Designing a minibinder against TusB

A tyrosine is the most distinctive residue of this site on the sulfurtransferase complex subunit TusB from Aliidiomarina. Its ring offers a flat face for nonpolar contact, and its hydroxyl can form hydrogen bonds. The same helical stretch carries a tryptophan, an alanine, several valines and an aspartate. A threonine, another aspartate, another alanine and a loop arginine complete the site.

Target sequence: MALLHVFSSFESFQRGISVIHSMSDEDSVLLRADALYQLVGDAQFGPRCHALKTDALARGLNPELFASVQWIDYADWVDLVVAHDASIDW

The binder is a 90-residue minibinder that meets this surface with two helices.

Starting binder sequence: SKRRRELEAIIATLKAEKASLLREAIGLKYQIKDDQRRVAALENGEADGEEDGTPEELKAEIAVLEAKAKSVIDSVTRTDAAEMAVEALL

Modelled complex:
């Protein structure tokens, strides 16, 4: 079963960070909204971790400075949802 | 102030509209996925095709749904841009 894990707040990512460590190879992560502030810290992100570009730009975050995630737009987000069996909002 | 409350209400409305459009786009993509499965079944001779018409008719319907999904996603992008513009006034 492939799950898309969506994090929309700084607090929810802290609660869910163990998910990234234990998630299946079929799972993916999307950081959006205030969860994007986690990129400023020391957290490690893998190739299956995505971040919503428009939310970053609205918050003054420069995607070029945070290359450890896959930067996506809304069309990519919709495709991620459809490509997974379920989407979980943390 | 009265102006700040008005801008915050507009932002809330735009966020709700954006969420609704995104759900619509996801629904359209699920419909496309289902239709693609039906085309594959018909082309493999596993037909219950009497209900759904020909593969050519289903492929035309998929193209219509794809165009609509693109239009809905473009609306998400425009709504997001409007939200960002209003937020800049705060």
């Amino acid at each position: 079963m492939a799950l898309l894990h969506v994090f929309s707040s700084f607090e929810s990512f802290q609660r869910g960070i163990s998910v990234i460590h234990s998630m299946s190879d079929e799972d993916s992560v999307l950081l959006r909204a205030d969860a994007l502030y986690q990129l400023v810290g020391d957290a490690q992100f893998g190739p299956r971790c995505h971040a919503l570009k428009t939310d970053a730009l609205a918050r003054g975050l420069n995607p070029e400075l945070f290359a450890s995630v896959q930067w996506i737009d809304y069309a990519d987000w919709v495709d991620l949802v459809v490509a997974h069996d379920a989407s979980i909002d943390w | 102030s009265k102006r700040r409350r008005e801008l915050e209400a507009i932002i809330a409305t735009l966020k709700a509209e954006k969420a609704s459009l995104l759900r619509e786009a996801i629904g359209l993509k699920y419909q496309i996925k289902d239709d693609q499965r039906r085309v594959a079944a018909l082309e493999n001779g596993e037909a219950d095709g009497e209900e759904d018409g020909t593969p050519e008719e289903l492929k035309a319907e998929i193209a219509v749904l794809e165009a609509k999904a693109k239009s809905v996603i473009d609306s998400v992008t425009r709504t997001d841009a409007a939200e960002m513009a209003v937020e800049a006034l705060l």

All structures and binding effects described here are model predictions and should not be taken as experimental findings.

In the starting complex, the binder's first helix lays Leu22 against target Trp77, and Ile26 against target Val78 and Val81. Binder Lys29 forms a salt bridge with target Asp79, and binder Lys33 hydrogen-bonds to the backbone of target Val82. From the second helix, Ile73 meets target Ala75 and Met84 meets target Ala58. The tyrosine, Tyr74, touches both helices, through binder Lys18, Val76 and Asp80.

Each variant is made from the best design so far, called the reference, and compared with it. Every change is in the binder.

Variant 1. With the reference as the baseline, p.Ala25Trp lowers predicted affinity for the target. Ala25, in the first helix, only grazes target Val78, which might suggest a gap to fill. With tryptophan there, however, the binder cannot be placed reliably on the target. The likely reading is that any space between these helices is too small for an indole ring.

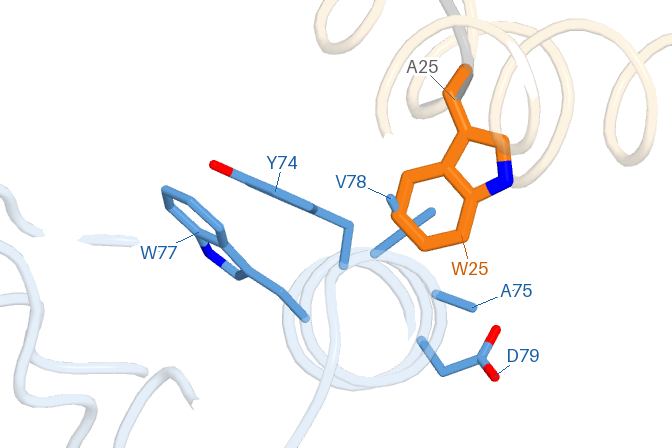
The p.Ala25Trp variant is laid onto the earlier pose near target Tyr74, Trp77 and Val78, with the old side chain in gray, the new one in orange and target residues in blue. These views use one predicted model apiece and draw its polar contacts as dashes; the text follows the consensus of the predictions, so the two can differ.

Variant 2. In simulations of the complex, the variant with p.Lys18Tyr and p.Met84Leu is predicted to bind about as favorably as the reference, which is retained. Lys18, in the first helix, hydrogen-bonds to target Tyr74 but brings its positive charge close to target Arg32. The new tyrosine removes that charge, hydrogen-bonds to Arg32 and rests against Tyr74. In the second helix, Leu84 keeps only a faint contact with target Ala58, where methionine sat snugly. A gain and a loss may cancel, or both changes may be neutral.

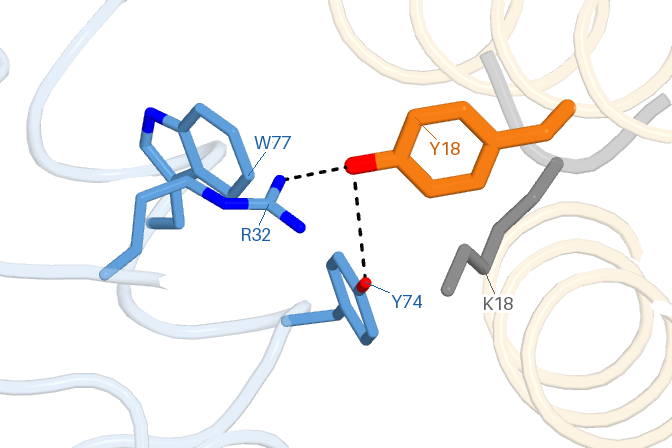
The p.Lys18Tyr change is shown with target Arg32, Tyr74 and Trp77.

Variant 3. In terms of predicted binding, the variant with p.Lys18Arg and p.Ile26Leu is impaired. No dependable arrangement of the complex emerges. Arginine keeps a positive charge at a position close to target Arg32, while leucine moves the branch point of the side chain that fitted against target Val78 and Val81. Either change, or both, could be responsible.

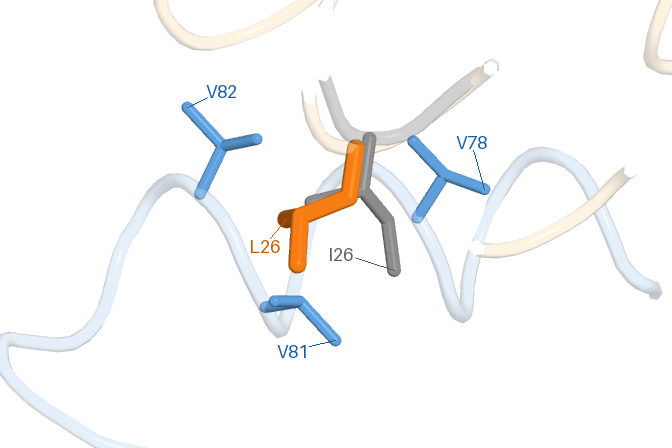
The p.Ile26Leu change, overlaid on the earlier pose, is shown with target Val78, Val81 and Val82.

Variant 4. The p.Val76Ile variant shows improved predicted binding to the target and becomes the reference. Both the old and the new side chain, in the second helix, lie against target Tyr74. Isoleucine keeps valine's branching next to the backbone and adds one carbon, so it plausibly covers a little more of the tyrosine without disturbing its neighbors.

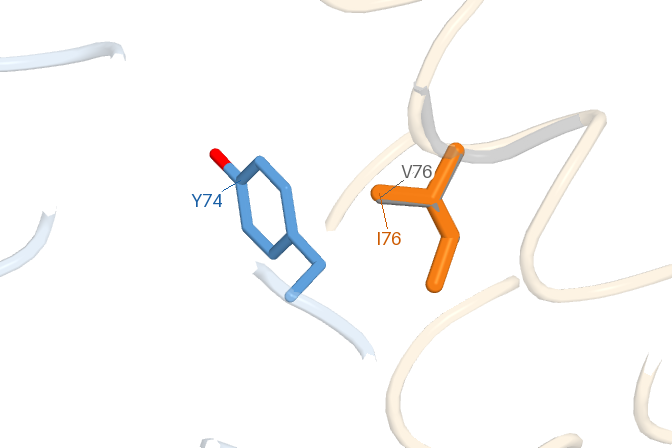
The p.Val76Ile change is shown beside target Tyr74.

Variant 5. Following p.Ile26Trp, the binder is predicted to bind much more weakly. Ile26 spans target Val78 and Val81, and with tryptophan in its place the position of the binder becomes uncertain. Both side chains are hydrophobic, so the difficulty is probably one of size and shape.

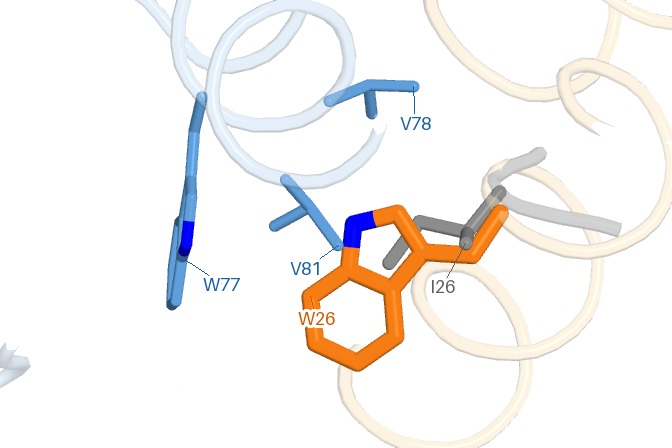
The p.Ile26Trp change is superimposed on the earlier pose near target Trp77, Val78 and Val81.

Variant 6. Against the reference, p.Leu22Tyr sharply lowers computed affinity. Leu22, in the first helix, rests on target Trp77. Aromatic rings can pair well, but this variant yields no trustworthy model of the complex. Tyrosine is longer and more rigid than leucine and ends in a hydroxyl that needs a partner, and any of these features could spoil the fit.

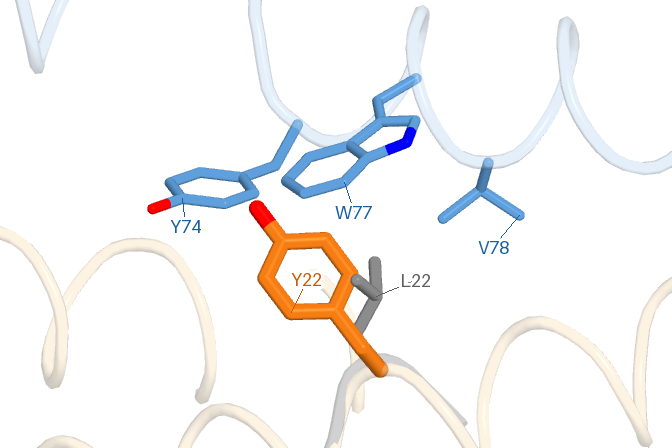
The p.Leu22Tyr change is set on the earlier pose with target Tyr74, Trp77 and Val78.

Variant 7. In simulations, the p.Ile26Phe variant is predicted to bind far less favorably than the reference. The contact of Ile26 with target Val78 and Val81 again gives way to an ill-defined complex. Phenylalanine is smaller than tryptophan and has no polar group, which strengthens the inference that these valines suit a compact, branched partner better than a flat ring.

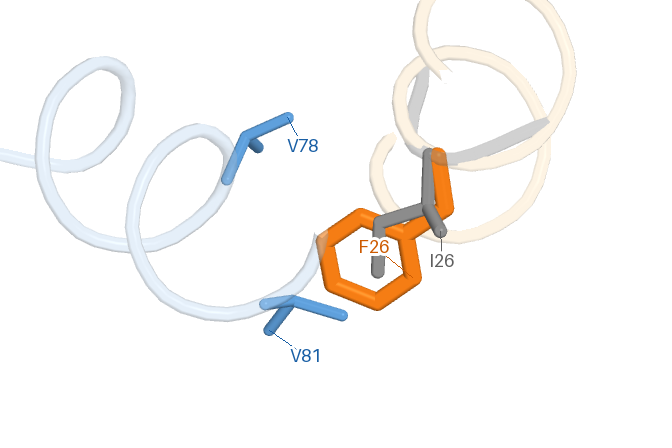
The p.Ile26Phe change is shown with target Val78 and Val81.

Variant 8. Predicted binding of the variant with p.Lys18Val and p.Met84Asp is impaired. Val18 removes the positive charge near target Arg32 and makes a nonpolar contact with target Tyr74. Asp84 scarcely reaches target Ala58 and offers a carboxylate to a methyl group that methionine covered. That mismatch is a plausible cause, but the two changes are not separated. Removing the like charge at position 18 does not guarantee a better design.

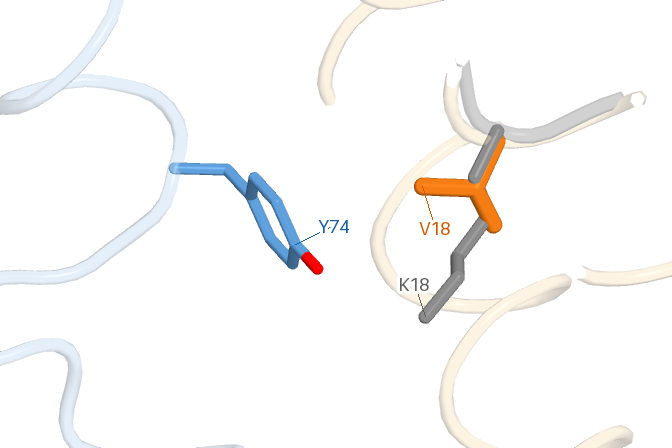
The p.Lys18Val change is shown beside target Tyr74.

Variant 9. The p.Ala25Leu variant shows greatly reduced binding in the predictions. In the current reference, Ala25 sits directly against target Val78, and with leucine the binder finds no well-defined placement. Together with the tryptophan result, this suggests that the helices approach too closely here for a large side chain, whether aromatic or aliphatic.

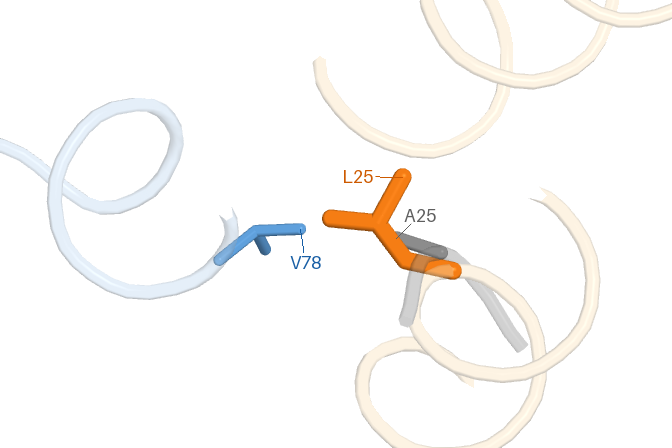
The p.Ala25Leu change, laid onto the earlier pose, is shown with target Val78.

Variant 10. Following p.Ile73Tyr and p.Met84Leu, the binder is expected to bind more weakly. Tyr73, in the second helix, keeps isoleucine's contact with target Ala75 and extends to target Val78, and binder Lys33 gains contact with target Val82. Leu84 once more loosens the contact with target Ala58. The added contacts do not account for the decline, which could come from the leucine, the bulkier tyrosine or both.

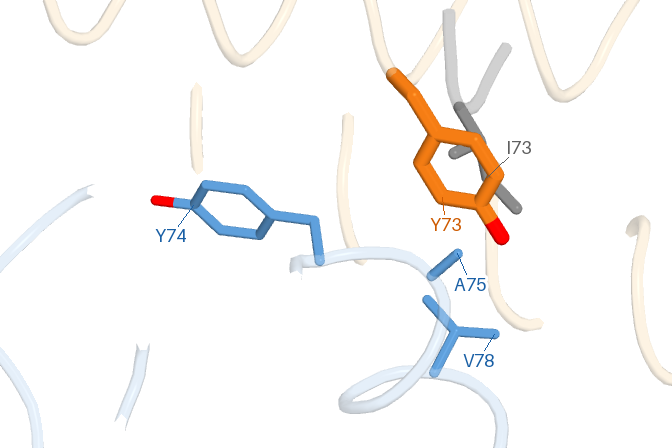
The p.Ile73Tyr change is shown with target Tyr74, Ala75 and Val78.

Variant 11. Relative to the reference, p.Asp80His greatly lowers predicted affinity. Asp80, in the second helix, hydrogen-bonds to target Thr54 and lies against Tyr74, although it is also near the like charge of target Asp55. Histidine removes the negative charge, yet the complex can no longer be modelled with confidence. The short side chain and its hydrogen bond appear to be worth more than relief of the repulsion.

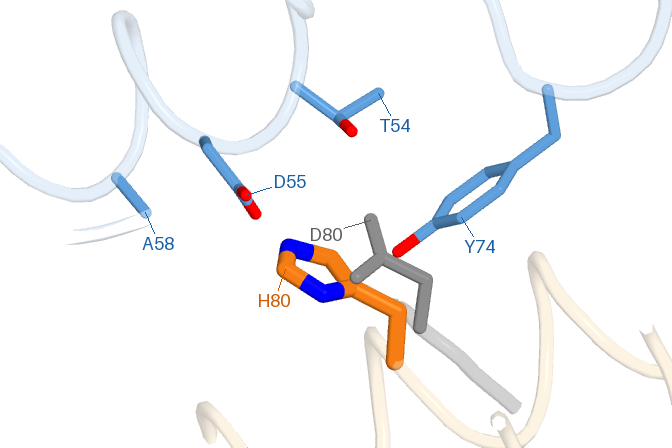
The p.Asp80His change is shown with target Thr54, Asp55, Ala58 and Tyr74.

Variant 12. In simulations, the p.Lys29Met variant is expected to bind much less favorably than the reference. Lys29, in the first helix, does two jobs: its carbon chain lies on target Val78 and its amino group pairs with target Asp79. Methionine has a similar reach but no charge, and the variant settles into no convincing arrangement. The lost salt bridge is the most likely cause.

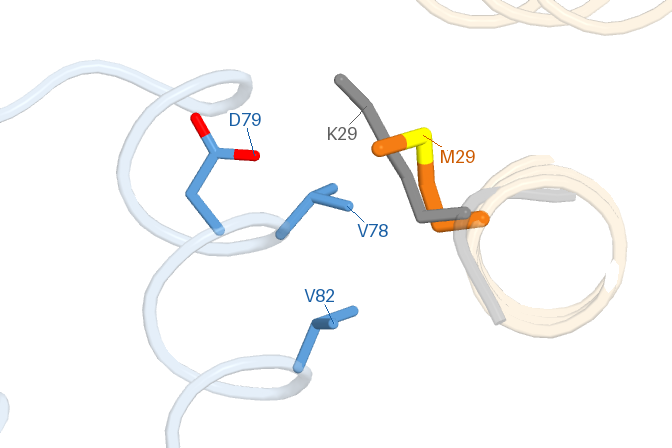
The p.Lys29Met change is overlaid on the earlier pose with target Val78, Asp79 and Val82.

Variant 13. As for predicted binding, the p.Ile76Tyr variant is severely impaired. Ile76 fits against target Tyr74, whereas a tyrosine here leaves the binder without a reliable position. The step from valine to isoleucine was favorable, so there seems to be room for one more carbon but not for a phenol ring.

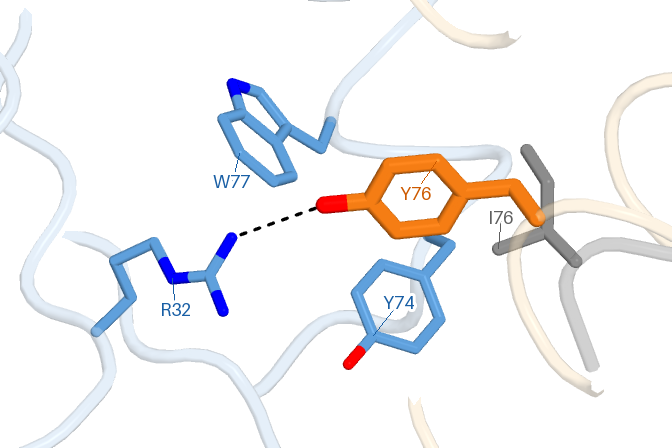
The p.Ile76Tyr change is shown with target Arg32, Tyr74 and Trp77.

Variant 14. The p.Thr77Asp variant shows greatly improved predicted binding and becomes the reference. Binder Thr77, in the second helix, has no persistent contact with the target, and the aspartate only brushes target Tyr74. So light a contact does not explain so large a gain. An effect on the binder's own helix or on longer-range electrostatics is possible but unproven.

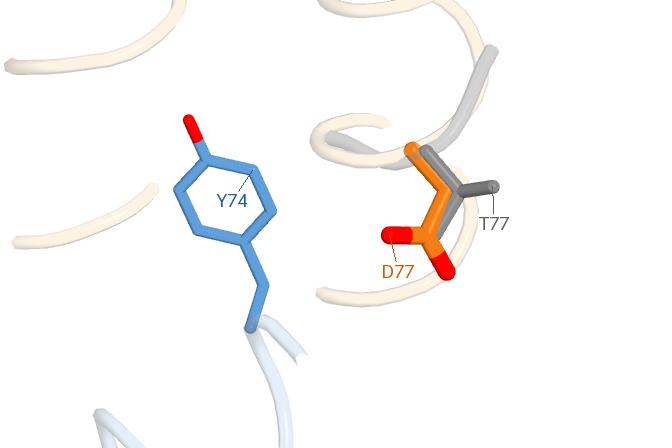
The p.Thr77Asp change is shown near target Tyr74.

Variant 15. Following p.Asp34Ser, the binder is predicted to bind more weakly. Neither side chain at this position in the first helix makes lasting contact with the target, so the interface gives no direct explanation. The aspartate may help to support the binder's own structure.

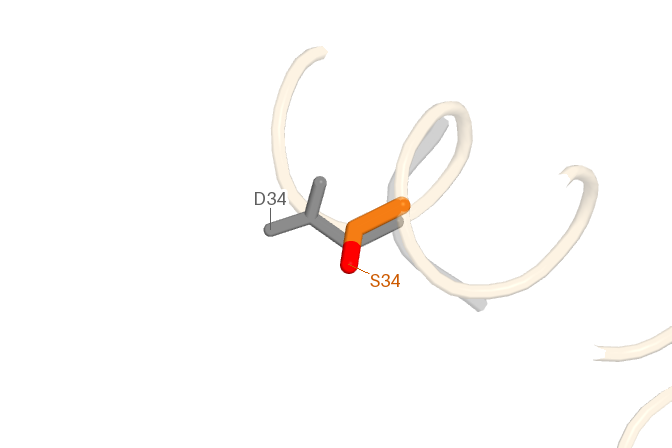
The p.Asp34Ser change is shown with no target residue close enough to be drawn.

Variant 16. With the reference as the baseline, p.Lys29Leu strongly lowers modelled affinity. Leucine could in principle replace lysine's nonpolar contact with target Val78, but it cannot pair with target Asp79, and the binder's placement is again unresolved. Two uncharged side chains of different shape now give the same result, which points to the positive charge as the important feature.

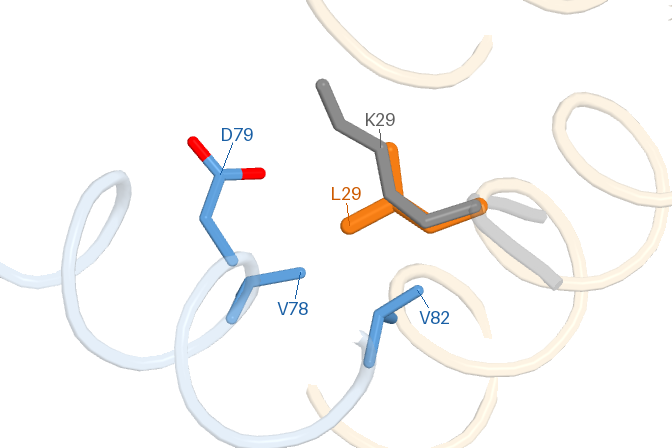
The p.Lys29Leu change is superimposed on the earlier pose with target Val78, Asp79 and Val82.

Variant 17. In simulations, the variant with p.Ile10Glu and p.Tyr30Met is predicted to bind more favorably than the reference, which it replaces. Both changes lie in the first helix. Position 10 makes no sustained target contact before or after, while Met30 takes over tyrosine's contact with target Val82. Flexible methionine may mold better to the valine, and glutamate may benefit the binder's helix, but neither can be credited alone.

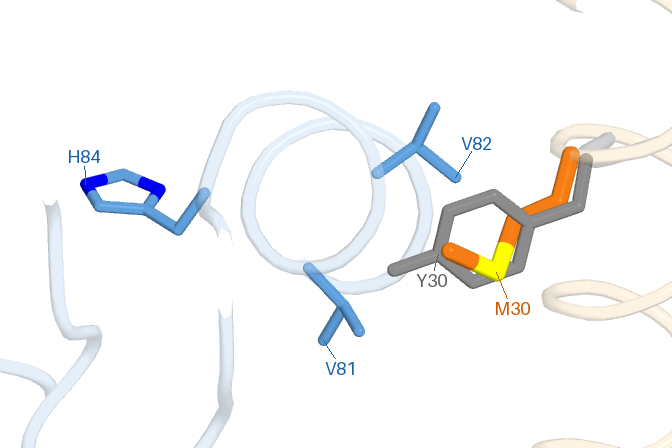
The p.Tyr30Met change is shown with target Val81, Val82 and His84.

Variant 18. Predicted binding of the p.Met84Ile variant is essentially unchanged, and the reference keeps its methionine. Isoleucine preserves the contact with target Ala58, which both leucine and aspartate loosened. The position appears to accept more than one nonpolar side chain that can reach the alanine.

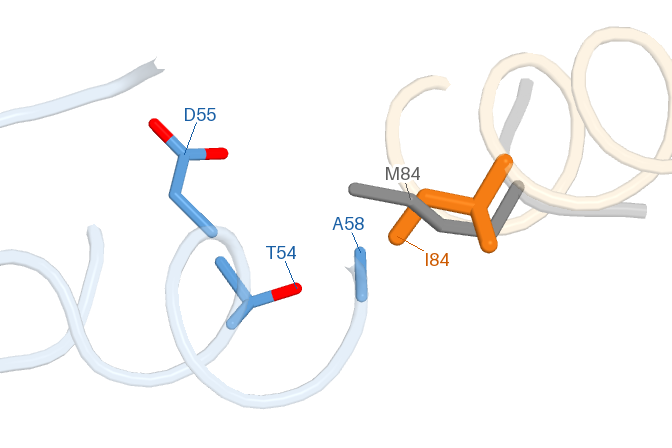
The p.Met84Ile change is shown with target Thr54, Asp55 and Ala58.

The best design overall is variant 17, which carries p.Ile10Glu, p.Tyr30Met, p.Val76Ile and p.Thr77Asp. It is predicted to bind far better than the starting design, and its interface is modelled with confidence.

Final binder sequence: SKRRRELEAEIATLKAEKASLLREAIGLKMQIKDDQRRVAALENGEADGEEDGTPEELKAEIAVLEAKAKSVIDSIDRTDAAEMAVEALL

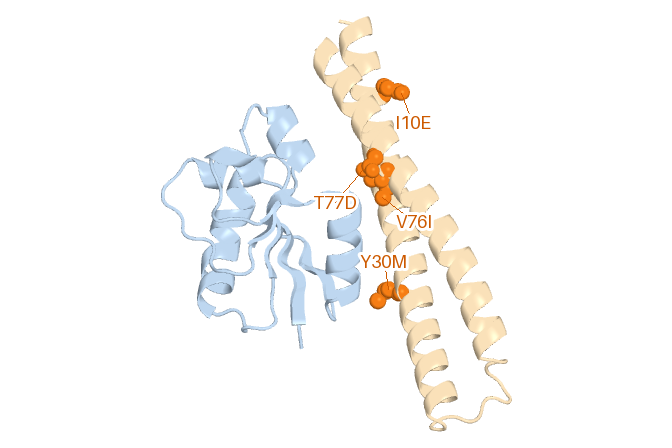
The whole final complex is shown with the target in pale blue, the binder in pale orange and the side chains that differ from the start as orange spheres.

For this target, the predictions favor a closely fitted aliphatic surface with a few polar anchors. The binder's first helix presents Leu22 to target Trp77, a small Ala25 to Val78, a branched Ile26 to Val78 and Val81, and Met30 to Val82. Its second helix sets Ile73 against target Ala75 and Val78, Ile76 against Tyr74, and methionine or isoleucine at position 84 against Ala58.

The favored polar anchors are binder Lys29, paired with target Asp79, and binder Asp80, hydrogen-bonded to target Thr54. Binder Lys18 and Lys33 also keep hydrogen bonds, to target Tyr74 and the Val82 backbone, although position 18 accepts tyrosine in one combination and position 33 is untested. Aspartate is preferred over threonine at binder position 77 and over serine at 34, for reasons the contacts do not reveal.

The predictions argue against aromatic rings at binder positions 22, 26 and 76, large side chains at 25, loss of the positive charge at 29, and histidine at 80. They favor filling this interface by small steps while leaving its salt bridge and the hydrogen bond to target Thr54 in place.